Our starting design is a nanobody, modelled against the helices of a DUF465 domain-containing protein from Enterococcus. Every structure and outcome here is computed, and none has been tested at the bench.

The target sequence: MNKEIEQRIAELREKYKELPPEKKAEWEHHIKKRNFLNYKKIELIKSELLRLEARRAQLELCDREKELGLIEKKITCKKEKLLRYLGKQLNQ

The starting nanobody: QVQLQESGGGLVQAGGSLRLSCAASGRTISDFDVGWYRQAPGKERELVATIYTIGITMYADSVRGRFTIARDNAKNTVYLQMNSLNPEDTAVYYCNAYPNSRYQPRGEHYWGQGTQVTVSS

Here is the predicted structure of the unmutated complex.
Amino acid sequence: MNKEIEQRIAELREKYKELPPEKKAEWEHHIKKRNFLNYKKIELIKSELLRLEARRAQLELCDREKELGLIEKKITCKKEKLLRYLGKQLNQ
Amino acid sequence: QVQLQESGGGLVQAGGSLRLSCAASGRTISDFDVGWYRQAPGKERELVATIYTIGITMYADSVRGRFTIARDNAKNTVYLQMNSLNPEDTAVYYCNAYPNSRYQPRGEHYWGQGTQVTVSS
């Protein structure tokens, strides 16, 4: 990944982290209004993350250590993808 | 090391509201992805809501629009506001925290002890 893009993602992560909850909801609503296709991709990623988080917890409670590593990698990848899509909306 | 303590459960009539708290000690809660889970008798523990360190929130379809997850960094606590409760929301509610750091040991996570929520019709 380009170093400029990585720096921009880090800046967006910090900016989004500082927003109050009501502003985060407003911002996500703004994405929906301006770019419906990108909004749908973001919602799909969130849905996938929720399922992966639930699966990780299930595996953890059942002591399935081998499968935990794979799930954690998938979660990490999906989180980064989510941030990239959120960052694309901020630049548009 | 972090210790999580849930509170705010109890008995409430259908249509009522409760606010659950997940208080952390030992480390700052904002360094964690935090989820609320629930488990009814004879059922698997299910994820209800999640808040990531960056503040993104996600909800199970069964609670979307009724439940709100929020973080209060000053009190080192994550809340679950539950509105329009119905008897199917009856369960033990647990909070769970995963460190959000690439350098954390794999599988590191923390659970609270649980708090009972009972919704009567």

Residues are numbered sequentially along each chain, with no antibody numbering scheme. The nanobody leans heavily on its framework: its Tyr37, Arg45, Leu47 and Trp111 cover a largely nonpolar patch formed by target Leu50, Ala54, Ala57 and Leu61. From CDR2, Tyr52 lies against target Leu49, Glu53 and Lys79, while Ile54, Ile56 and Met58 reach neighbouring leucines. From CDR3, Tyr98 and His109 hydrogen-bond to target Glu60. Asp33 in CDR1 pairs with target Lys79 but sits near the like charge of target Glu53.

The first mutant, Y98W, is predicted to be neutral. Tryptophan rests on target Arg56 and Glu60 as tyrosine does, but drops the hydrogen bond to Glu60, which suggests that bond is dispensable. We keep the start as the working design, the best so far, on which each mutant is built.

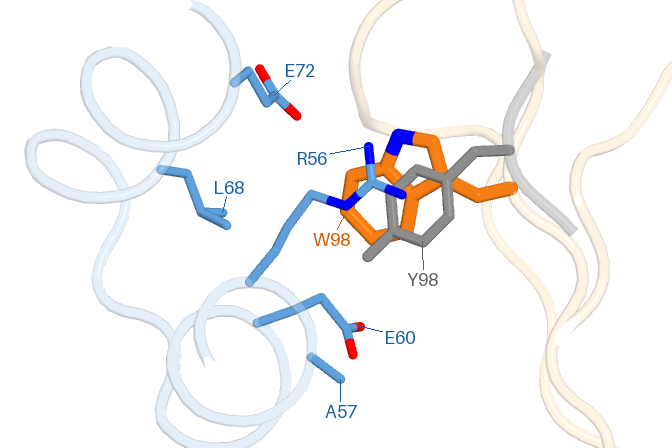
Y98W beside target Arg56 and Glu60, with the old side chain gray, the new one orange and target residues blue. The close-ups each come from a single predicted structure, whose polar contacts are dashed; a bond that most other predictions lack is treated as absent in the text.

T50S+I54N+G55P+Y98W underperforms badly in silico. The binder's Asn54 only grazes target Leu83, where isoleucine sits snugly, and its Trp98 trades target Glu60 for Glu53. Binder positions 50 and 55 make little or no contact either way. Proline could strain CDR2, but we cannot single out a cause.

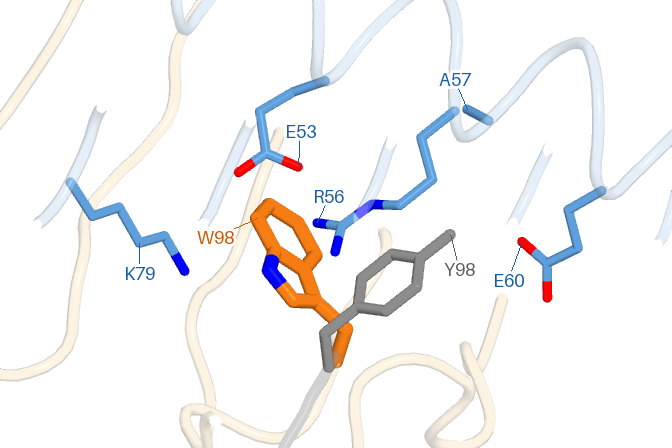
The Y98W change with target Glu53, Arg56 and Glu60.

Y52D+I54W+Y98F+R106P is predicted to be strongly deleterious. The model finds no reliable placement for the nanobody, so we have no new contacts to read. Swapping the binder's well-packed Tyr52 for an acid beside target Glu53 is one plausible problem among several.

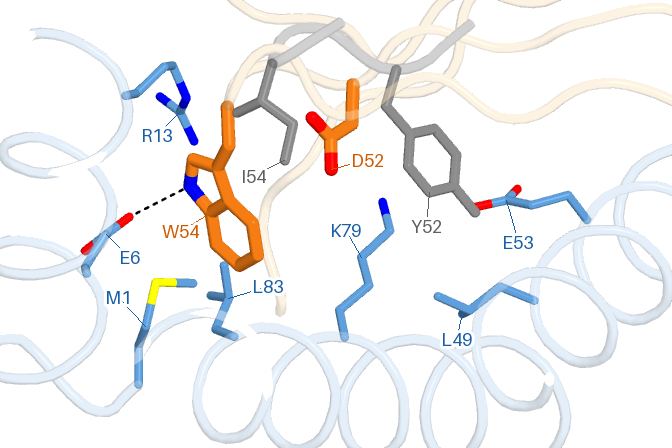
I54W and Y52D with target Leu49, Glu53, Lys79 and Leu83.

With I56K+R106P, predicted affinity is far lower, and the binding mode is again uncertain. In the working design, binder Ile56 nestles against target Leu82 and Leu86, while binder Arg106 merely brushes target Glu72. Either the new charge or the rigid proline could be responsible.

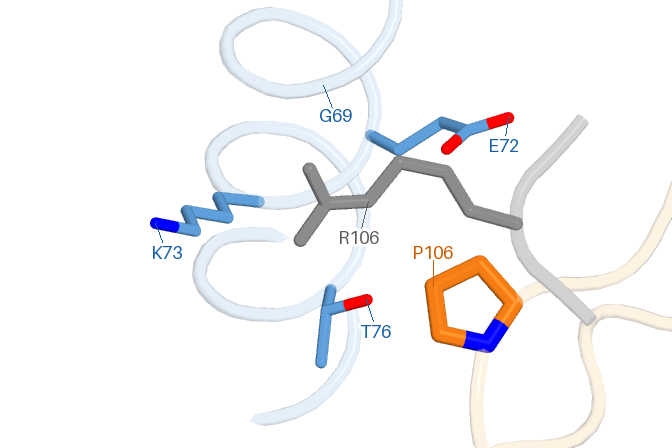
R106P laid onto the earlier design's pose, near target Gly69, Glu72 and Lys73.

I56K alone is predicted to impair binding severely, leaving no trustworthy pose. So the lysine is enough to do the damage without the proline. The likely reason is that target Leu82 and Leu86 offer a greasy surface, which suits isoleucine and gives a charged group nothing in return for the water it sheds.

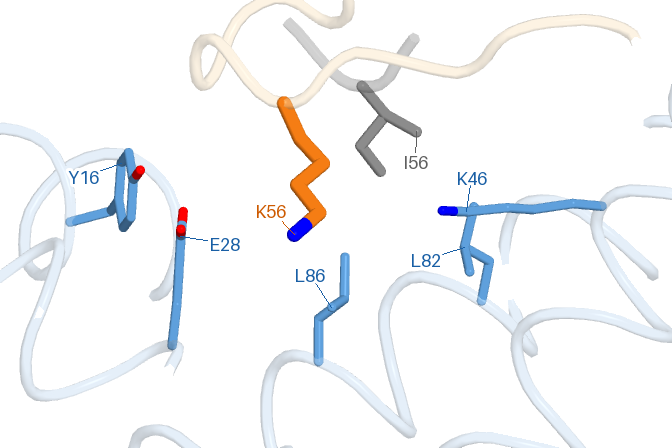
I56K with target Leu82 and Leu86.

Y52E also underperforms by a wide margin in silico. Tyrosine packs against target Leu49, Glu53 and Lys79 and hydrogen-bonds to Glu53. Glutamate gives all that up and sets its negative charge beside Glu53. Lost packing and repulsion probably both count, and a new salt bridge from binder Arg64 to target Glu43 does not make up for them.

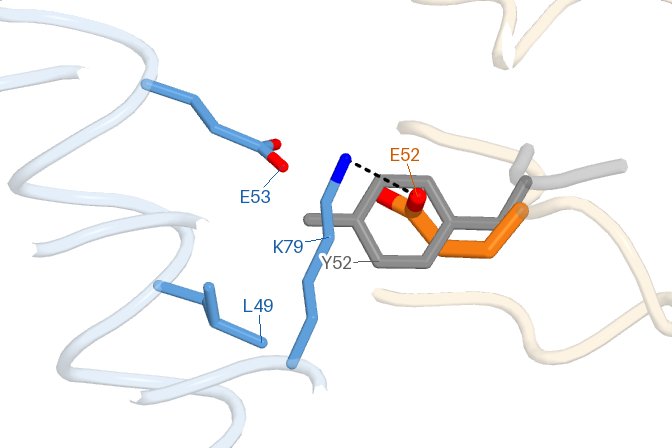
Y52E among target Leu49, Glu53 and Lys79.

R106Y leaves predicted affinity about where it was. The ring settles onto target Gly69 and Glu72, where arginine makes only a glancing contact. Extra contact, then, need not bring a predicted gain.

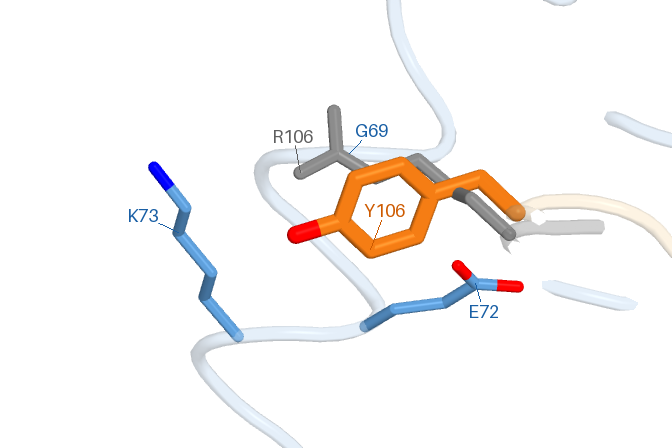
R106Y next to target Gly69, Glu72 and Lys73.

For I54R+T57H+M58V+R106H, the prediction is strongly deleterious. Binder Arg54 has little hold on target Leu83, and binder Val58 keeps target Lys46 but exchanges Leu49 for Leu50. The binder's His57 stays marginal, while its His106 gains a hydrogen bond to target Glu72. Poorer CDR2 packing may outweigh that bond, though no change is isolated here.

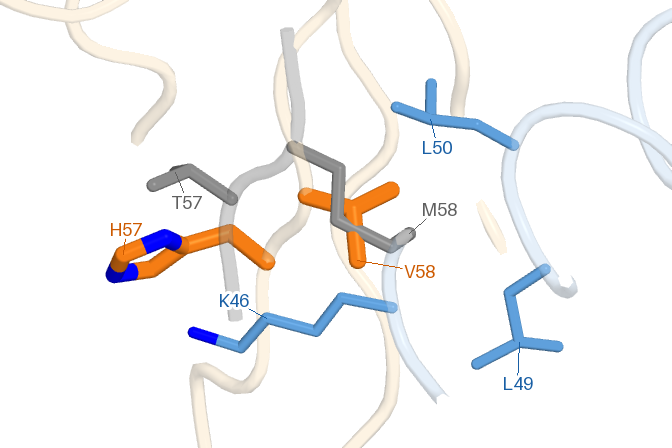
M58V and T57H near target Lys46, Leu49 and Leu50.

I54Q makes no real difference in silico. Glutamine lies against target Leu83 just as isoleucine does, and a salt bridge appears between binder Arg102 and target Glu80. This position evidently tolerates a polar side chain.

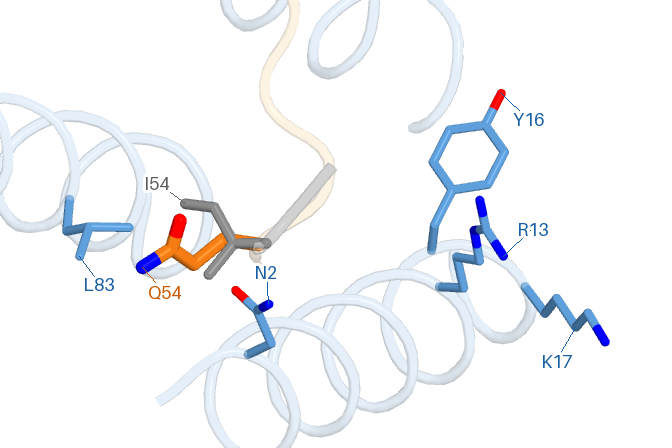
I54Q with target Arg13, Tyr16, Lys17 and Leu83.

R106N is likewise predicted to be neutral. The arginine's faint contact with target Glu72 goes, and asparagine finds no lasting partner. Together with the tyrosine result, this suggests the position contributes little in the working design.

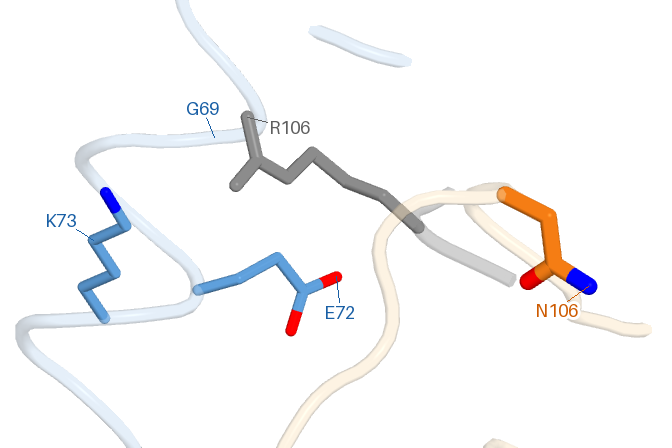
R106N near target Gly69, Glu72 and Lys73.

T57W is predicted neither to improve nor to impair binding. Threonine hardly reaches target Lys46, whereas tryptophan leans on target Arg13 and Tyr16, and binder Asp33 is no longer close to target Glu53. Both look helpful, so the contacts leave the flat result unexplained.

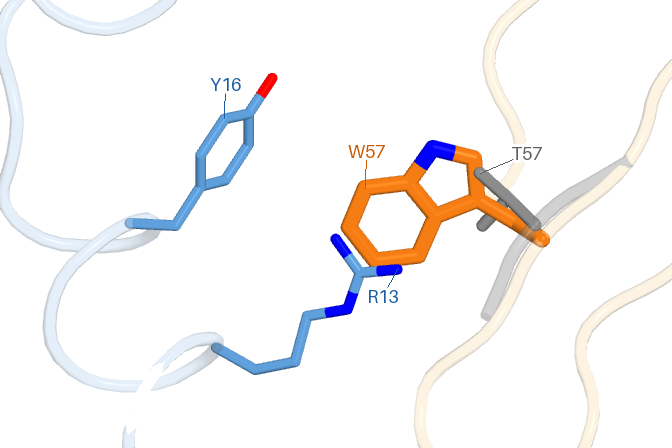
T57W with target Arg13 and Tyr16, the old binder laid onto the new pose.

With N100V, predicted affinity is essentially unchanged. Asparagine skims target Lys79 and valine skims target Arg13, so neither seems to hold much. Binder Arg64 pairs with target Glu43, without evident benefit.

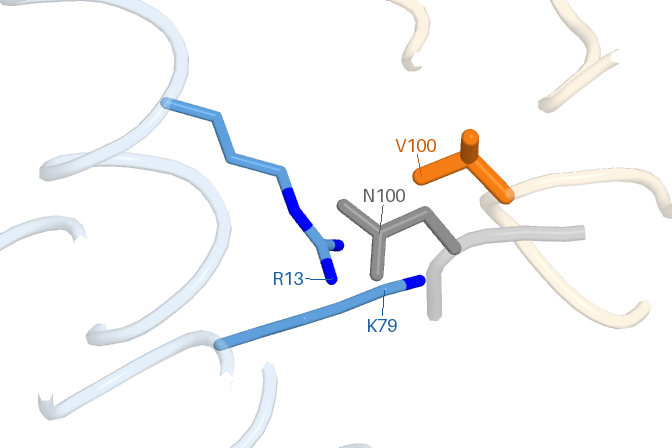
N100V with target Arg13 and Lys79.

Y52P+I54S+N96L+Y98L falls far below the working design in silico, with no dependable pose. It removes the binder tyrosines that cover target Leu49, Glu53, Arg56 and Glu60. Losing Tyr52 is a reasonable suspect, given Y52E, but the changes cannot be separated.

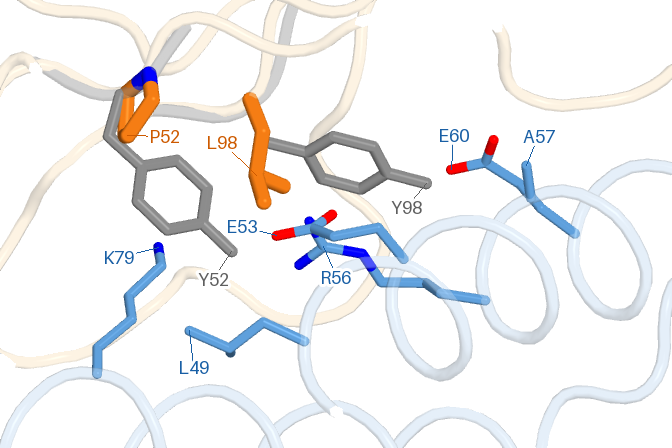
Y98L and Y52P laid onto the earlier design's pose, with target Leu49, Glu53, Arg56 and Glu60.

I54T is predicted to improve binding. In place of isoleucine's packing on target Leu83, the residue makes a backbone hydrogen bond with target Lys24. Binder Arg102 also pairs with target Glu80, but it does so in the neutral I54Q too, so that bridge is an unlikely explanation by itself. Perhaps the smaller side chain lets the loop settle better. I54T enters the working design.

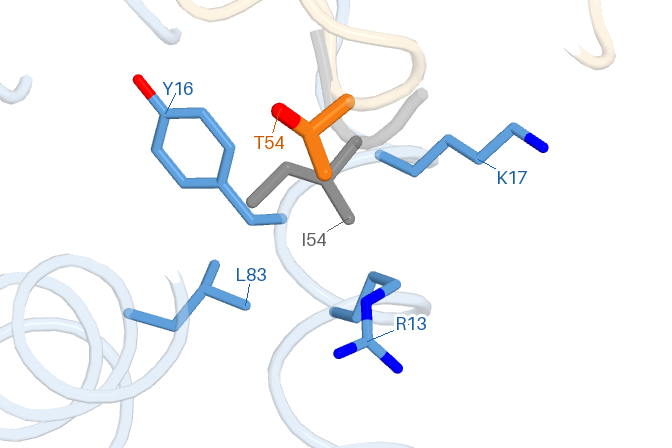
I54T with target Arg13, Tyr16, Lys17 and Leu83.

Y52R+Y98F+P105V+G107L is predicted to impair binding greatly, and the model cannot settle on a pose. The binder loses the Tyr52 ring and the Tyr98 hydroxyl. It also loses Gly107, whose backbone bonds to target Glu72 and may need glycine's flexibility. Any of these, or the valine, could contribute.

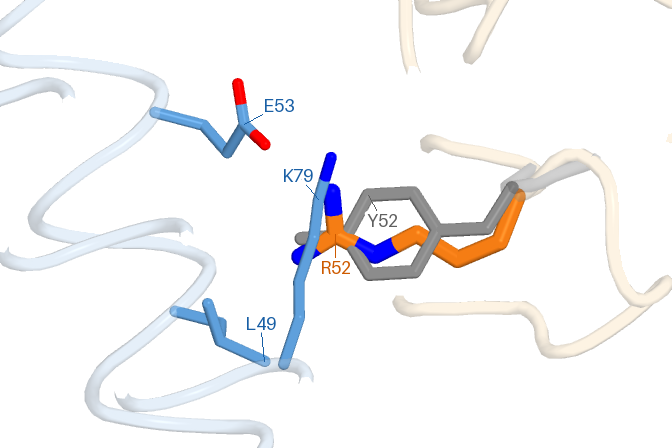
Y52R laid onto the earlier design's pose, with target Leu49, Glu53 and Lys79.

M58L+Y98L outperforms the working design in silico. Binder Leu58 keeps methionine's contacts with target Lys46, Leu49 and Leu50. Binder Leu98 still touches target Arg56, but gives up tyrosine's hydrogen bonds and its contact with target Glu60. Meanwhile binder Tyr37 and Asn96 gain hydrogen bonds to Arg56, perhaps because the smaller residue makes room. The bridge from binder Arg64 to target Glu43 forms, and the one from binder Arg102 goes. The credit belongs to the pair, and both changes are carried forward.

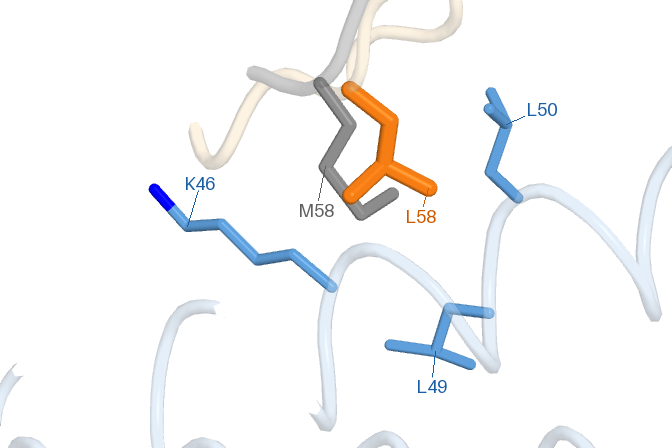
M58L against target Lys46, Leu49 and Leu50.

I29L+N100R comes out neutral in silico. Binder position 29 stays clear of the target either way. At position 100, asparagine's hydrogen bond to target Lys79 gives way to an arginine near the like charge of target Lys17, apparently at little net cost. Neither change is kept.

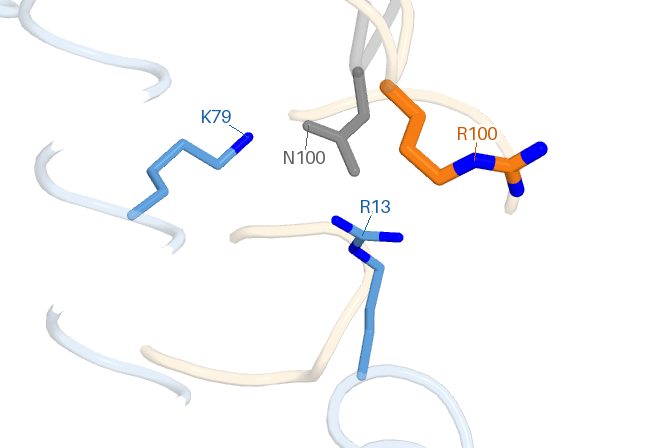
N100R with target Arg13 and Lys79.

L98V+P99R+N100R+H109Y is predicted to be beneficial. This time binder Arg100 forms salt bridges with target Glu53 and Glu72, although target Arg56 and Lys79 are also near. Binder Tyr109 loses histidine's hydrogen bond to target Glu60, keeps the one to Glu72, and spreads across Arg56, Glu60, Leu68 and Glu72. The binder's Val98 makes only light contact and its Arg99 no steady contact, while its Arg106 now reaches target Glu65. A smaller residue at 98 and the loss of proline may let CDR3 rearrange, which would explain why Arg100 finds different partners here. All four changes are kept, with none individually credited.

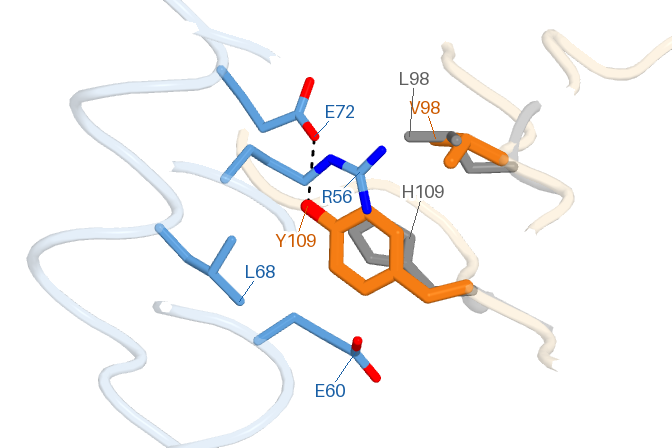
H109Y and L98V with target Arg56, Glu60, Leu68 and Glu72.

That gives us the best design overall, I54T+M58L+Y98V+P99R+N100R+H109Y relative to the start. Its interface is confidently modelled, and it far outperforms the starting nanobody in silico.

The final sequence: QVQLQESGGGLVQAGGSLRLSCAASGRTISDFDVGWYRQAPGKERELVATIYTTGITLYADSVRGRFTIARDNAKNTVYLQMNSLNPEDTAVYYCNAVRRSRYQPRGEYYWGQGTQVTVSS

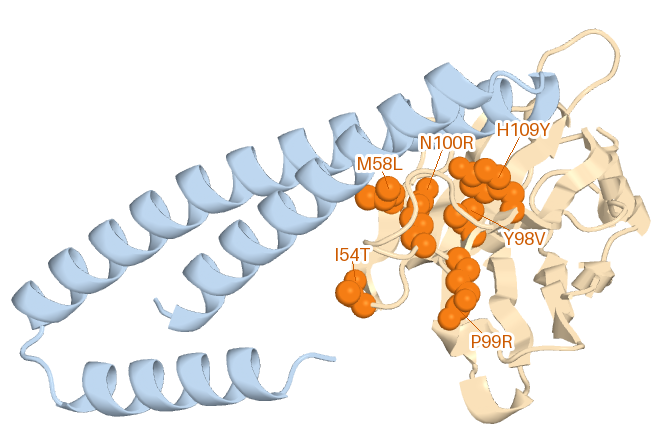
The whole final complex, with the target pale blue, the binder pale orange and side chains that differ from the start as orange spheres.

So what does this target want? The predictions favor a binder whose framework Tyr37, Arg45, Leu47 and Trp111 cover the stretch from target Leu50 to Leu61, though those binder positions were never varied. In CDR2, they favor tyrosine at 52 against target Glu53 and Lys79, hydrophobic isoleucine at 56 against target Leu82 and Leu86, and leucine at 58 against target Leu49 and Leu50. Threonine is preferred at binder position 54, although it is not among the final design's main contacts.

In CDR3, the favored combination is a small aliphatic residue at 98, with target Arg56 bonded to binder Tyr37 and Asn96, an arginine at 100 that can reach target Glu53 and Glu72, and a tyrosine at 109 spanning target Arg56, Glu60, Leu68 and Glu72. The predictions argue against an acid at binder position 52 or a lysine at 56, and every mutant lacking Tyr52 fares far worse. They also give little reason to add bulk at binder positions 57 or 106 simply to touch more of the target.